User: The target is ribosome-recycling factor from Parascardovia denticolens.
Target sequence: MSVVDEASSQMDKTIETTKENFVGIRTGRANPALFNGLTVDYYGAPTSLKALASIGVADNRTLSVTPFDVTQAGSIEKAIRDSDLGVNPRRDGNVIHVTLPELTEERRKDYVKLAHEIAERGKVAVRNIRRKTKEGIDKATKDGDFGEDEGKRLLTDLDKATKKATEEIDTLLETKEKEILSV
Starting binder sequence: SRNDELKRQFFRKMGRLIRQDPEIQRLFQKVLKRMGKNNGDDPEVMRAIAEIGRSQDLEAIKRLLRELERLLQ

A model of the two together, with the target as the first chain:
Amino acid sequence: MSVVDEASSQMDKTIETTKENFVGIRTGRANPALFNGLTVDYYGAPTSLKALASIGVADNRTLSVTPFDVTQAGSIEKAIRDSDLGVNPRRDGNVIHVTLPELTEERRKDYVKLAHEIAERGKVAVRNIRRKTKEGIDKATKDGDFGEDEGKRLLTDLDKATKKATEEIDTLLETKEKEILSV
Amino acid sequence: SRNDELKRQFFRKMGRLIRQDPEIQRLFQKVLKRMGKNNGDDPEVMRAIAEIGRSQDLEAIKRLLRELERLLQ
């Protein structure tokens, strides 16, 4: 594993952390994870909704819940309505539609600002990895561990990895910004 | 989806059997408790679900339910 491969791995970890931070911006966009903590009484046992139904995204603000056992559609609808999620399910045959509240304009602005801050923190972390790796390549080249041409090749590869990582973070930001503005 | 069809078949079979056999009811409840803790559909779990849905052998179904509980750990 080269020193650039190690740096790229660290940059990938930074990108994953950035993705996780974006998940922390809860826009109210339809996401099946909304139901992760919801249980329904099923044959005498509290049972996770995720075990009892297929949960899909109908649109940006609407989830579809399709019970595997159609006889339980009413119980599932009631459990969703009675939950602390603040949603109002509507049953259409064997499918339950759950619509989430809209995001206010003030909250949209706050979330866009937070998304930009998260992206900037990720890019700073990527640039720090580049800087430390470059220092190591320069020292190894000066110490004779690498030929001068190999050192230059490694620096070129490092710059390519850095650019790729920062562009990926920008893409993640653009995607999250579009999500915030669409809800 | 195909996994959703297999799960519907599984739940339909379980709905019939739990009225007939208290051990199946107990085993099914243990499986349900663990199903909610898992994300995604592991191929081994889905094979067990599919086999239970197809099976006509009550003792085989009990064995498969115990295996399913173990797989969902």

Advisor: All structures and binding effects here are model predictions, so experiments might show something different.

User: The first trial changes the binder's K to Y at position 7 and I to M at position 18. What happens?

Advisor: It underperforms the starting design in silico, so that design remains the reference, the best so far. Both mutations lie in helix 1 and keep their target partners, F68 for position 7 and Y43 for position 18. The binder's Q29 loses contact with target A45, but the contacts don't clearly explain the decline.

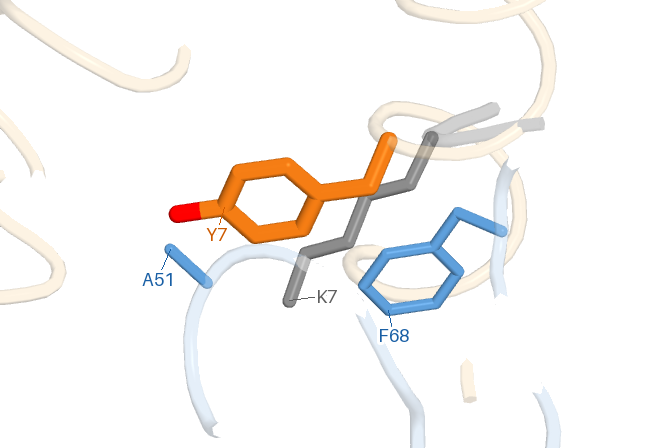
K to Y at position 7 near target A51 and F68, with the old side chain gray, the new one orange and target residues blue. Only one of the repeated predictions is pictured each time, with dashes for its possible hydrogen bonds; a bond that most other predictions lack is treated as absent in the text.

User: What about D to S at position 4 with K to H at position 7?

Advisor: This is a far poorer predicted binder, with no reliable placement on the target. In the reference, D4 hydrogen-bonds to target S54, and both D4 and K7 rest against target F68. The shorter replacements may fall short of those partners.

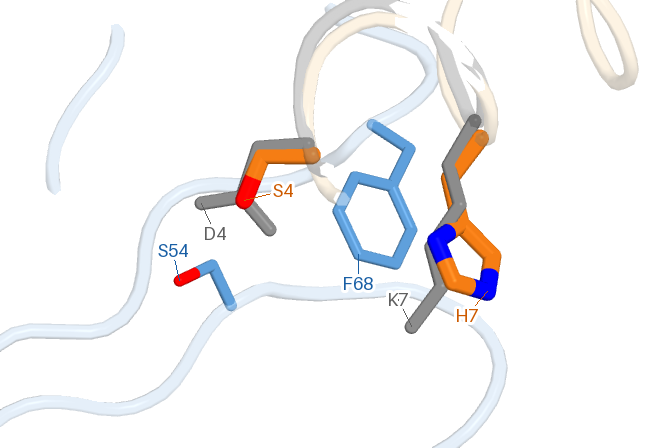
D to S at position 4 and K to H at position 7, with target S54 and F68.

User: And D to G at position 4, F to M at position 11 and M to L at position 35?

Advisor: The modelled interface deteriorates sharply, leaving the binding position uncertain. Glycine has no side chain to offer target S54, and methionine replaces a ring nestled among target Y42, L52 and F68. M35, in helix 2, normally touches target A51. Any of these mutations could contribute.

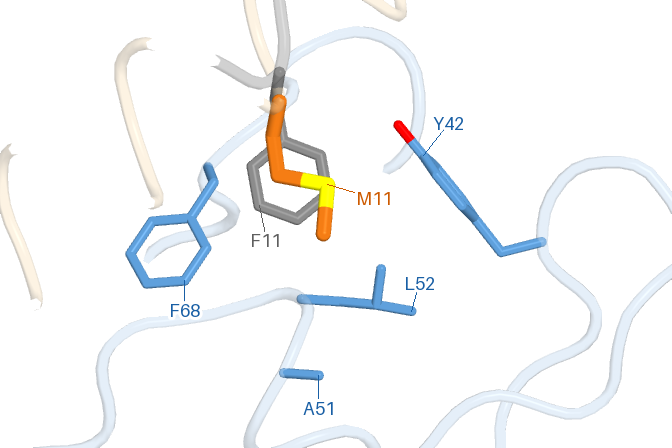
F to M at position 11, with target Y42, A51, L52 and F68.

User: How about D to Q at position 4, Q to D at position 29 and N to Q at position 39?

Advisor: The set is predicted to be very harmful, and no dependable arrangement emerges. Glutamine may be too long for position 4's bond to target S54, while aspartate cannot donate a hydrogen bond as Q29 may do to the backbone of target Y43. The binder's loop residue N39 only grazes target K50 in the reference.

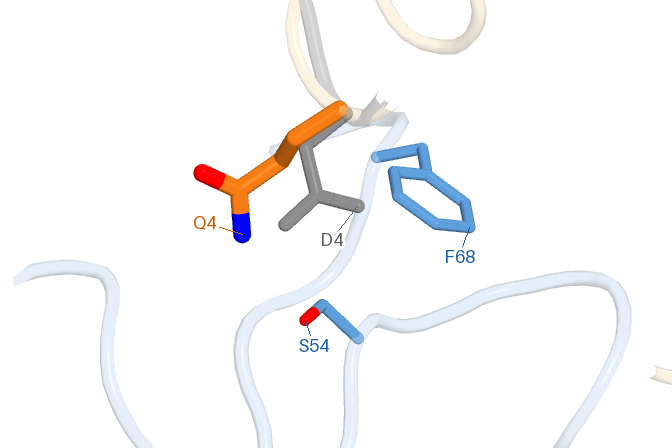
D to Q at position 4 near target S54 and F68, with the variant overlaid on the earlier pose.

User: Suppose the mutations are D to G at position 4, M to L at position 35 and G to L at position 36?

Advisor: That underperforms badly in silico, without a trustworthy docking position. Besides removing the side chain that bonds to target S54, it adds bulk at G36, which skims target S48 and A51. Crowding is possible, but the other two mutations also appear together in an earlier large decline.

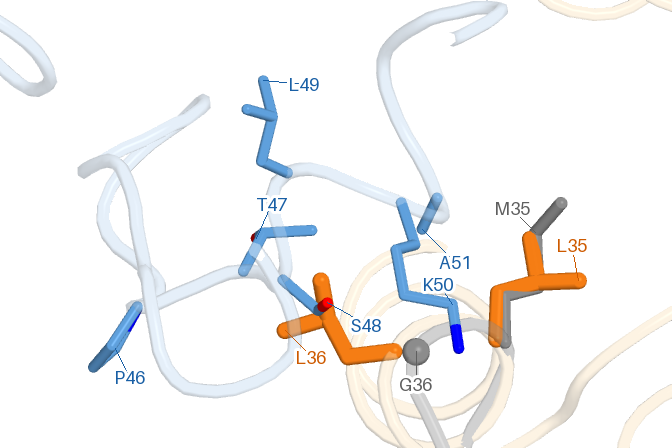
G to L at position 36 and M to L at position 35, overlaid on the earlier pose beside target S48, K50 and A51.

User: What do F to M at position 10 and F to L at position 28 do?

Advisor: They make a better predicted binder, which becomes the reference. Position 10 has no lasting target contact either way, and L28 touches target Y42 less than F28 does. The gains lie elsewhere: the binder's F11 reaches target D69, while its Q25 and Q29 hydrogen-bond to the backbones of target Y43 and Y42, respectively. Smaller side chains may let the helices settle differently, though neither mutation can be credited alone.

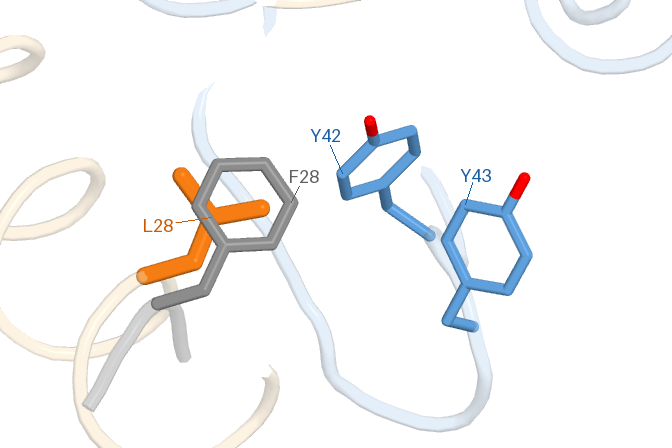
F to L at position 28, with target Y42 and Y43.

User: Next come G to M at position 15, L to W at position 32 and G to Q at position 36.

Advisor: The modelled interface deteriorates severely, and the binder cannot be placed with confidence. L32 fits against target Y42, T47 and A51, where tryptophan may be too large. The two glycines, lightly brushing target Y43 and the stretch around A51, also gain bulk, so the cause is unresolved.

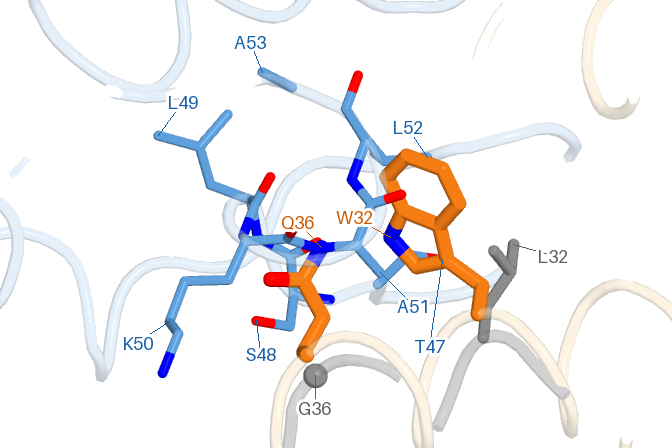
L to W at position 32 and G to Q at position 36, overlaid on the earlier pose near target T47, S48 and A51.

User: What follows from D to N at position 4, R to M at position 8 and M to V at position 14?

Advisor: These are predicted to be harmless, with no gain, so the reference stays. N4 keeps the hydrogen bond to target S54 and the contact with F68, suggesting that shape matters more than charge here. M8 lies against target F68 as R8 does, and position 14 remains outside the interface.

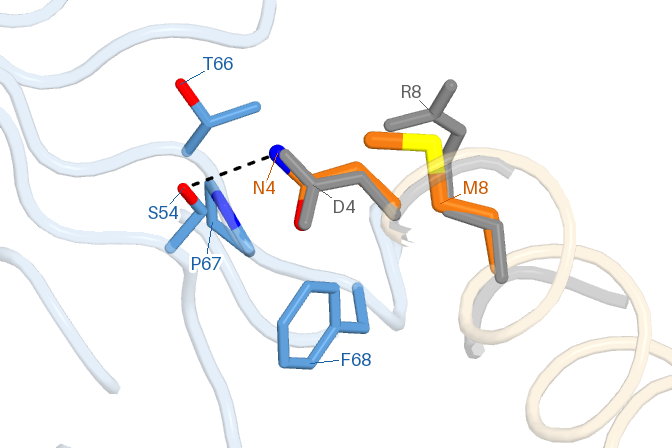
D to N at position 4 and R to M at position 8, with target S54 and F68.

User: And E to M at position 5 with A to V at position 48?

Advisor: The variant performs about like the reference in silico and is not carried forward. These positions, in helices 1 and 3, make no persistent target contact before or after, which probably explains the tolerance.

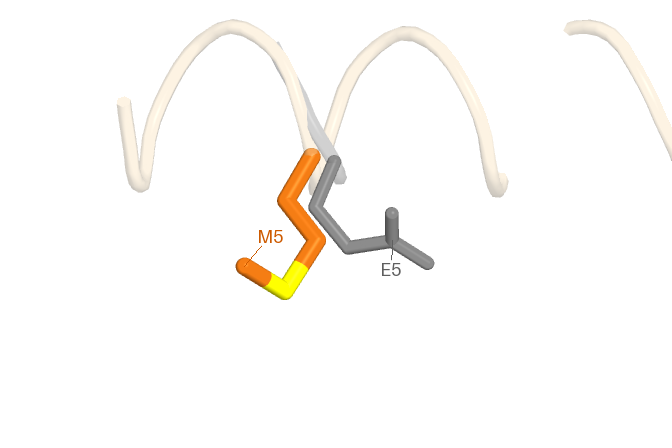
E to M at position 5, with no target residue close enough to show.

User: What about D to E at position 4, K to Y at position 7 and N to H at position 39?

Advisor: The result is a much poorer predicted binder. It shifts on the target, and none of the new residues holds a contact, leaving target S54, F68 and K50 without these partners. The binder's F11 also loses target D69, and its Q29 loses hydrogen bonds to target Y42 and T47. Glutamate preserves aspartate's charge, so charge alone seems insufficient at position 4, although the other mutations may share responsibility.

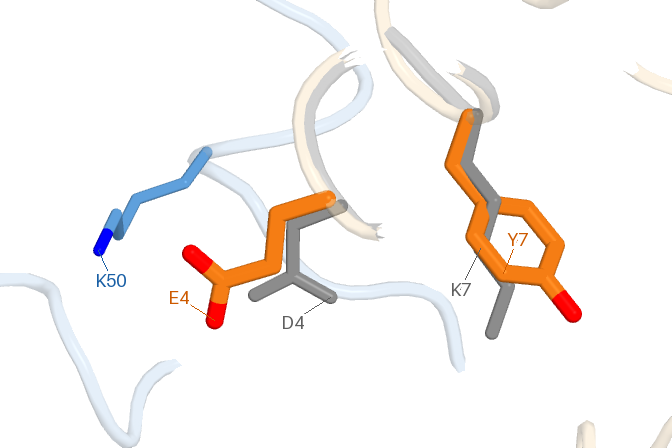
D to E at position 4 and K to Y at position 7, with target K50 and the old binder overlaid on the new pose.

User: How do G to R at position 15, L to F at position 28 and Q to H at position 29 fare?

Advisor: Together they outperform the reference in silico and replace it. Where G15 only brushes target Y43, R15 forms a salt bridge with target D69 and leans on T71. The restored F28 sits more fully against target Y42. H29 trades glutamine's hydrogen bonds for ring packing among target Y42, Y43 and A45, and the binder's R19 now meets Y43 too. Both charge pairing and better coverage of the tyrosines plausibly help.

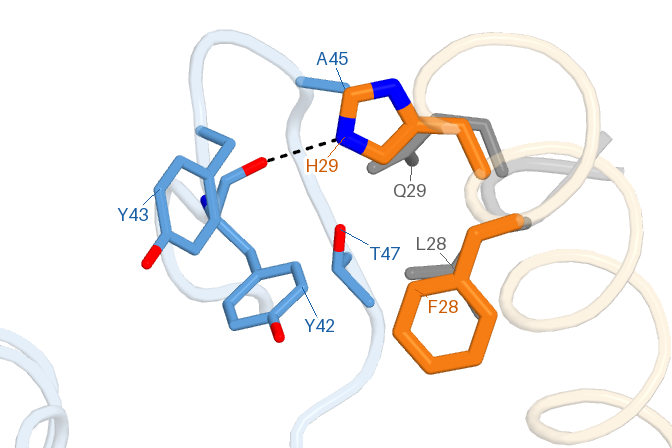
Q to H at position 29 and L to F at position 28, with target Y42, Y43, A45 and T47.

User: What happens with F to E at position 11 and I to V at position 18?

Advisor: The pair is predicted to be highly harmful, and no convincing complex forms. Glutamate puts a negative charge where F11 meets the largely nonpolar Y42, L52 and F68 of the target, next to its acidic D69. That seems the likelier problem, though valine also shortens the side chain facing target Y43.

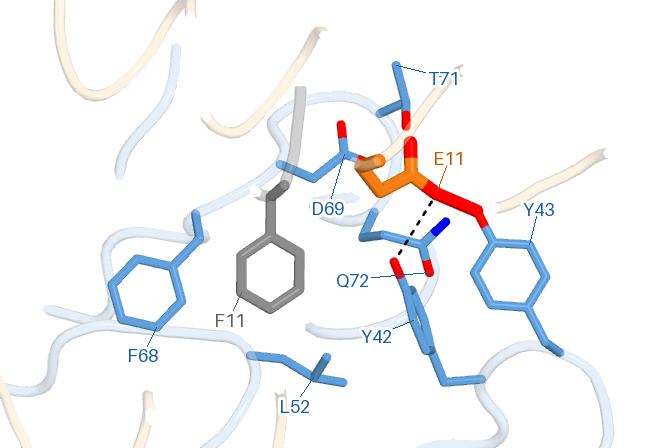
F to E at position 11, with target Y42, L52, F68 and D69.

User: And F to I at position 11 with L to M at position 32?

Advisor: The modelled interface deteriorates greatly. I11 retains only target F68, and M32 keeps target T47 and A51 but loses Y42. The binder's R15 gains packing against target D69 but leaves T71, while its R19 and H29 lose target Y43. Both replacements are hydrophobic, so this site apparently needs the right shape as well.

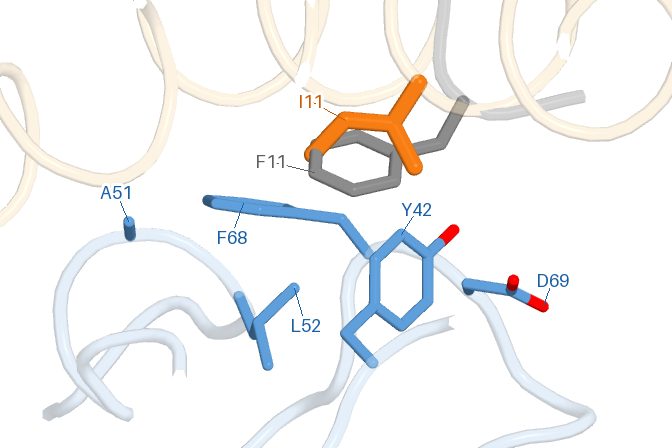
F to I at position 11, with target Y42, L52, F68 and D69.

User: What about R to K at position 15, F to K at position 28 and L to N at position 32?

Advisor: This variant falls far behind as a predicted binder, and its placement is unreliable. Lysine preserves the positive charge that R15 presents to target D69, but the other mutations put charged and polar groups where F28 and L32 cover target Y42. Losing that nonpolar cover is a plausible cause.

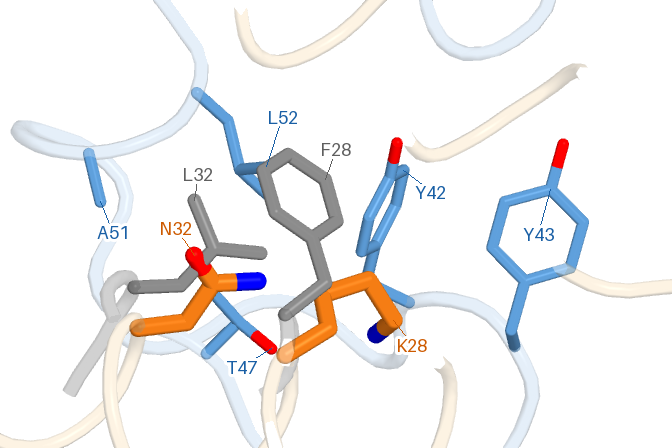
L to N at position 32 and F to K at position 28, with target Y42, T47 and A51.

User: Then R to G at position 15, M to Q at position 35 and G to N at position 36?

Advisor: That underperforms the reference in silico. G15 gives up the salt bridge to target D69 and the contact with T71. Q35, like M35, hardly meets target A51. N36 adds a hydrogen bond and packing with target S48, which apparently cannot compensate.

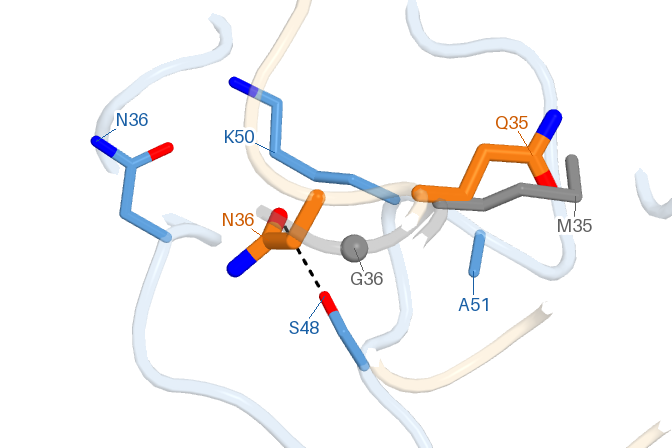
G to N at position 36 and M to Q at position 35, with target S48, K50 and A51.

User: How about R to Q at position 15, R to K at position 19 and G to M at position 36?

Advisor: These are predicted to be harmful. Neutral Q15 only skims target Y43, D69 and T71, whereas K19 keeps its contact with target Y43 and M36 gains one with target S48. As in the previous trial, losing the salt bridge may matter most, though both trials also replace G36.

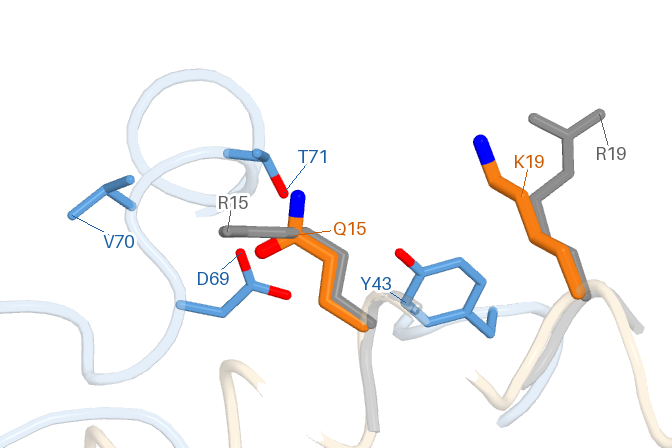
R to Q at position 15 and R to K at position 19, with target Y43, D69 and T71.

User: What comes of D to N at position 4, N to D at position 39 and E to Q at position 51?

Advisor: The modelled interface is about as good as before, and the reference stands. N4 again preserves the contacts with target S54 and F68, while the binder's position 51, in helix 3, stays clear of the target. D39 turns a hydrogen bond with target K50 into a salt bridge without evident benefit, perhaps because water weakens charge pairing at a loop.

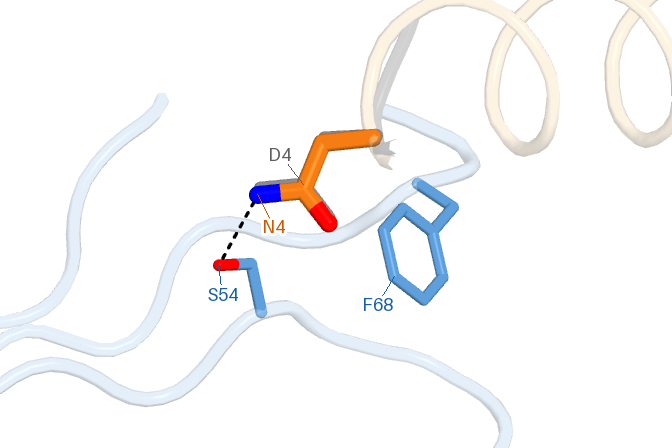
D to N at position 4, with target S54 and F68.

User: And F to H at position 11 with L to Q at position 32?

Advisor: It is a far poorer predicted binder. H11 keeps target F68 but loses Y42, L52 and D69, and Q32 keeps target T47 and A51 but also loses Y42. These more polar side chains seem unable to fill the hydrophobic site, even though histidine has a ring.

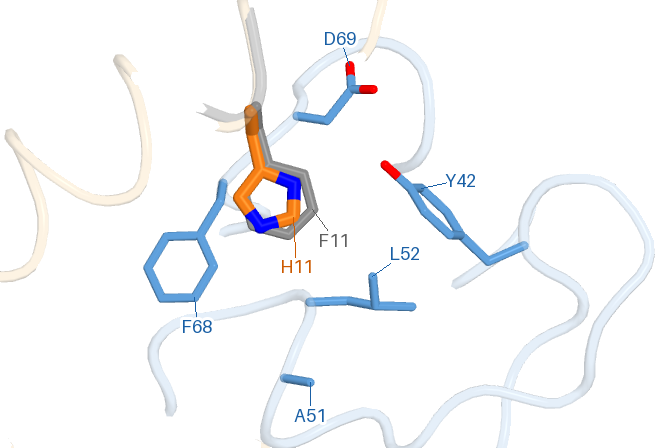
F to H at position 11, with target Y42, L52, F68 and D69.

User: Which design is best overall?

Advisor: The reference from trial 11, which far outperforms the start in silico and has a confidently modelled interface. It carries F to M at position 10, G to R at position 15 and Q to H at position 29, with position 28 back to F.

Final sequence: SRNDELKRQMFRKMRRLIRQDPEIQRLFHKVLKRMGKNNGDDPEVMRAIAEIGRSQDLEAIKRLLRELERLLQ

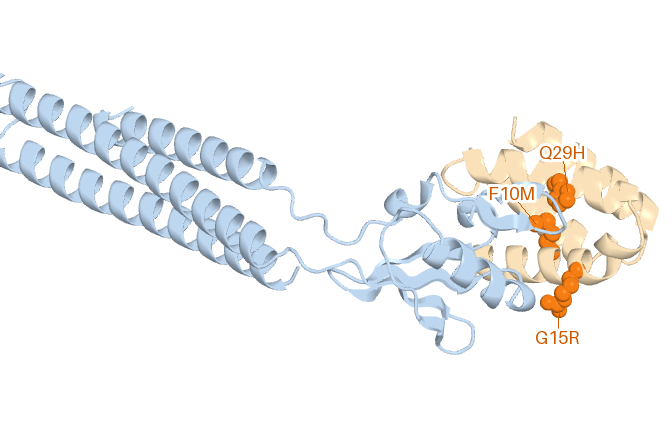
The final complex, with the target pale blue, the binder pale orange and side chains that differ from the start as orange spheres.

User: What does this target want from a binder?

Advisor: The predictions favor a snug hydrophobic center, with the binder's F11 against target Y42, L52 and F68, and its L32 and F28 also covering Y42. Around that, they favor arginine at position 15 for target D69, and binder I18, R19, Q25 and H29 along target Y43. Position 4 suits aspartate or asparagine for bonding to target S54, the long side chains at positions 7 and 8 flank target F68, and the binder's N38 and N39 hydrogen-bond to target K50.

The predictions disfavor replacing F11 or L32, even with other hydrophobic residues, removing the positive charge at position 15, and changing side-chain length at position 4. Enlarging G36 never accompanies a gain. Since every trial combines mutations, these preferences are inferences from recurring patterns.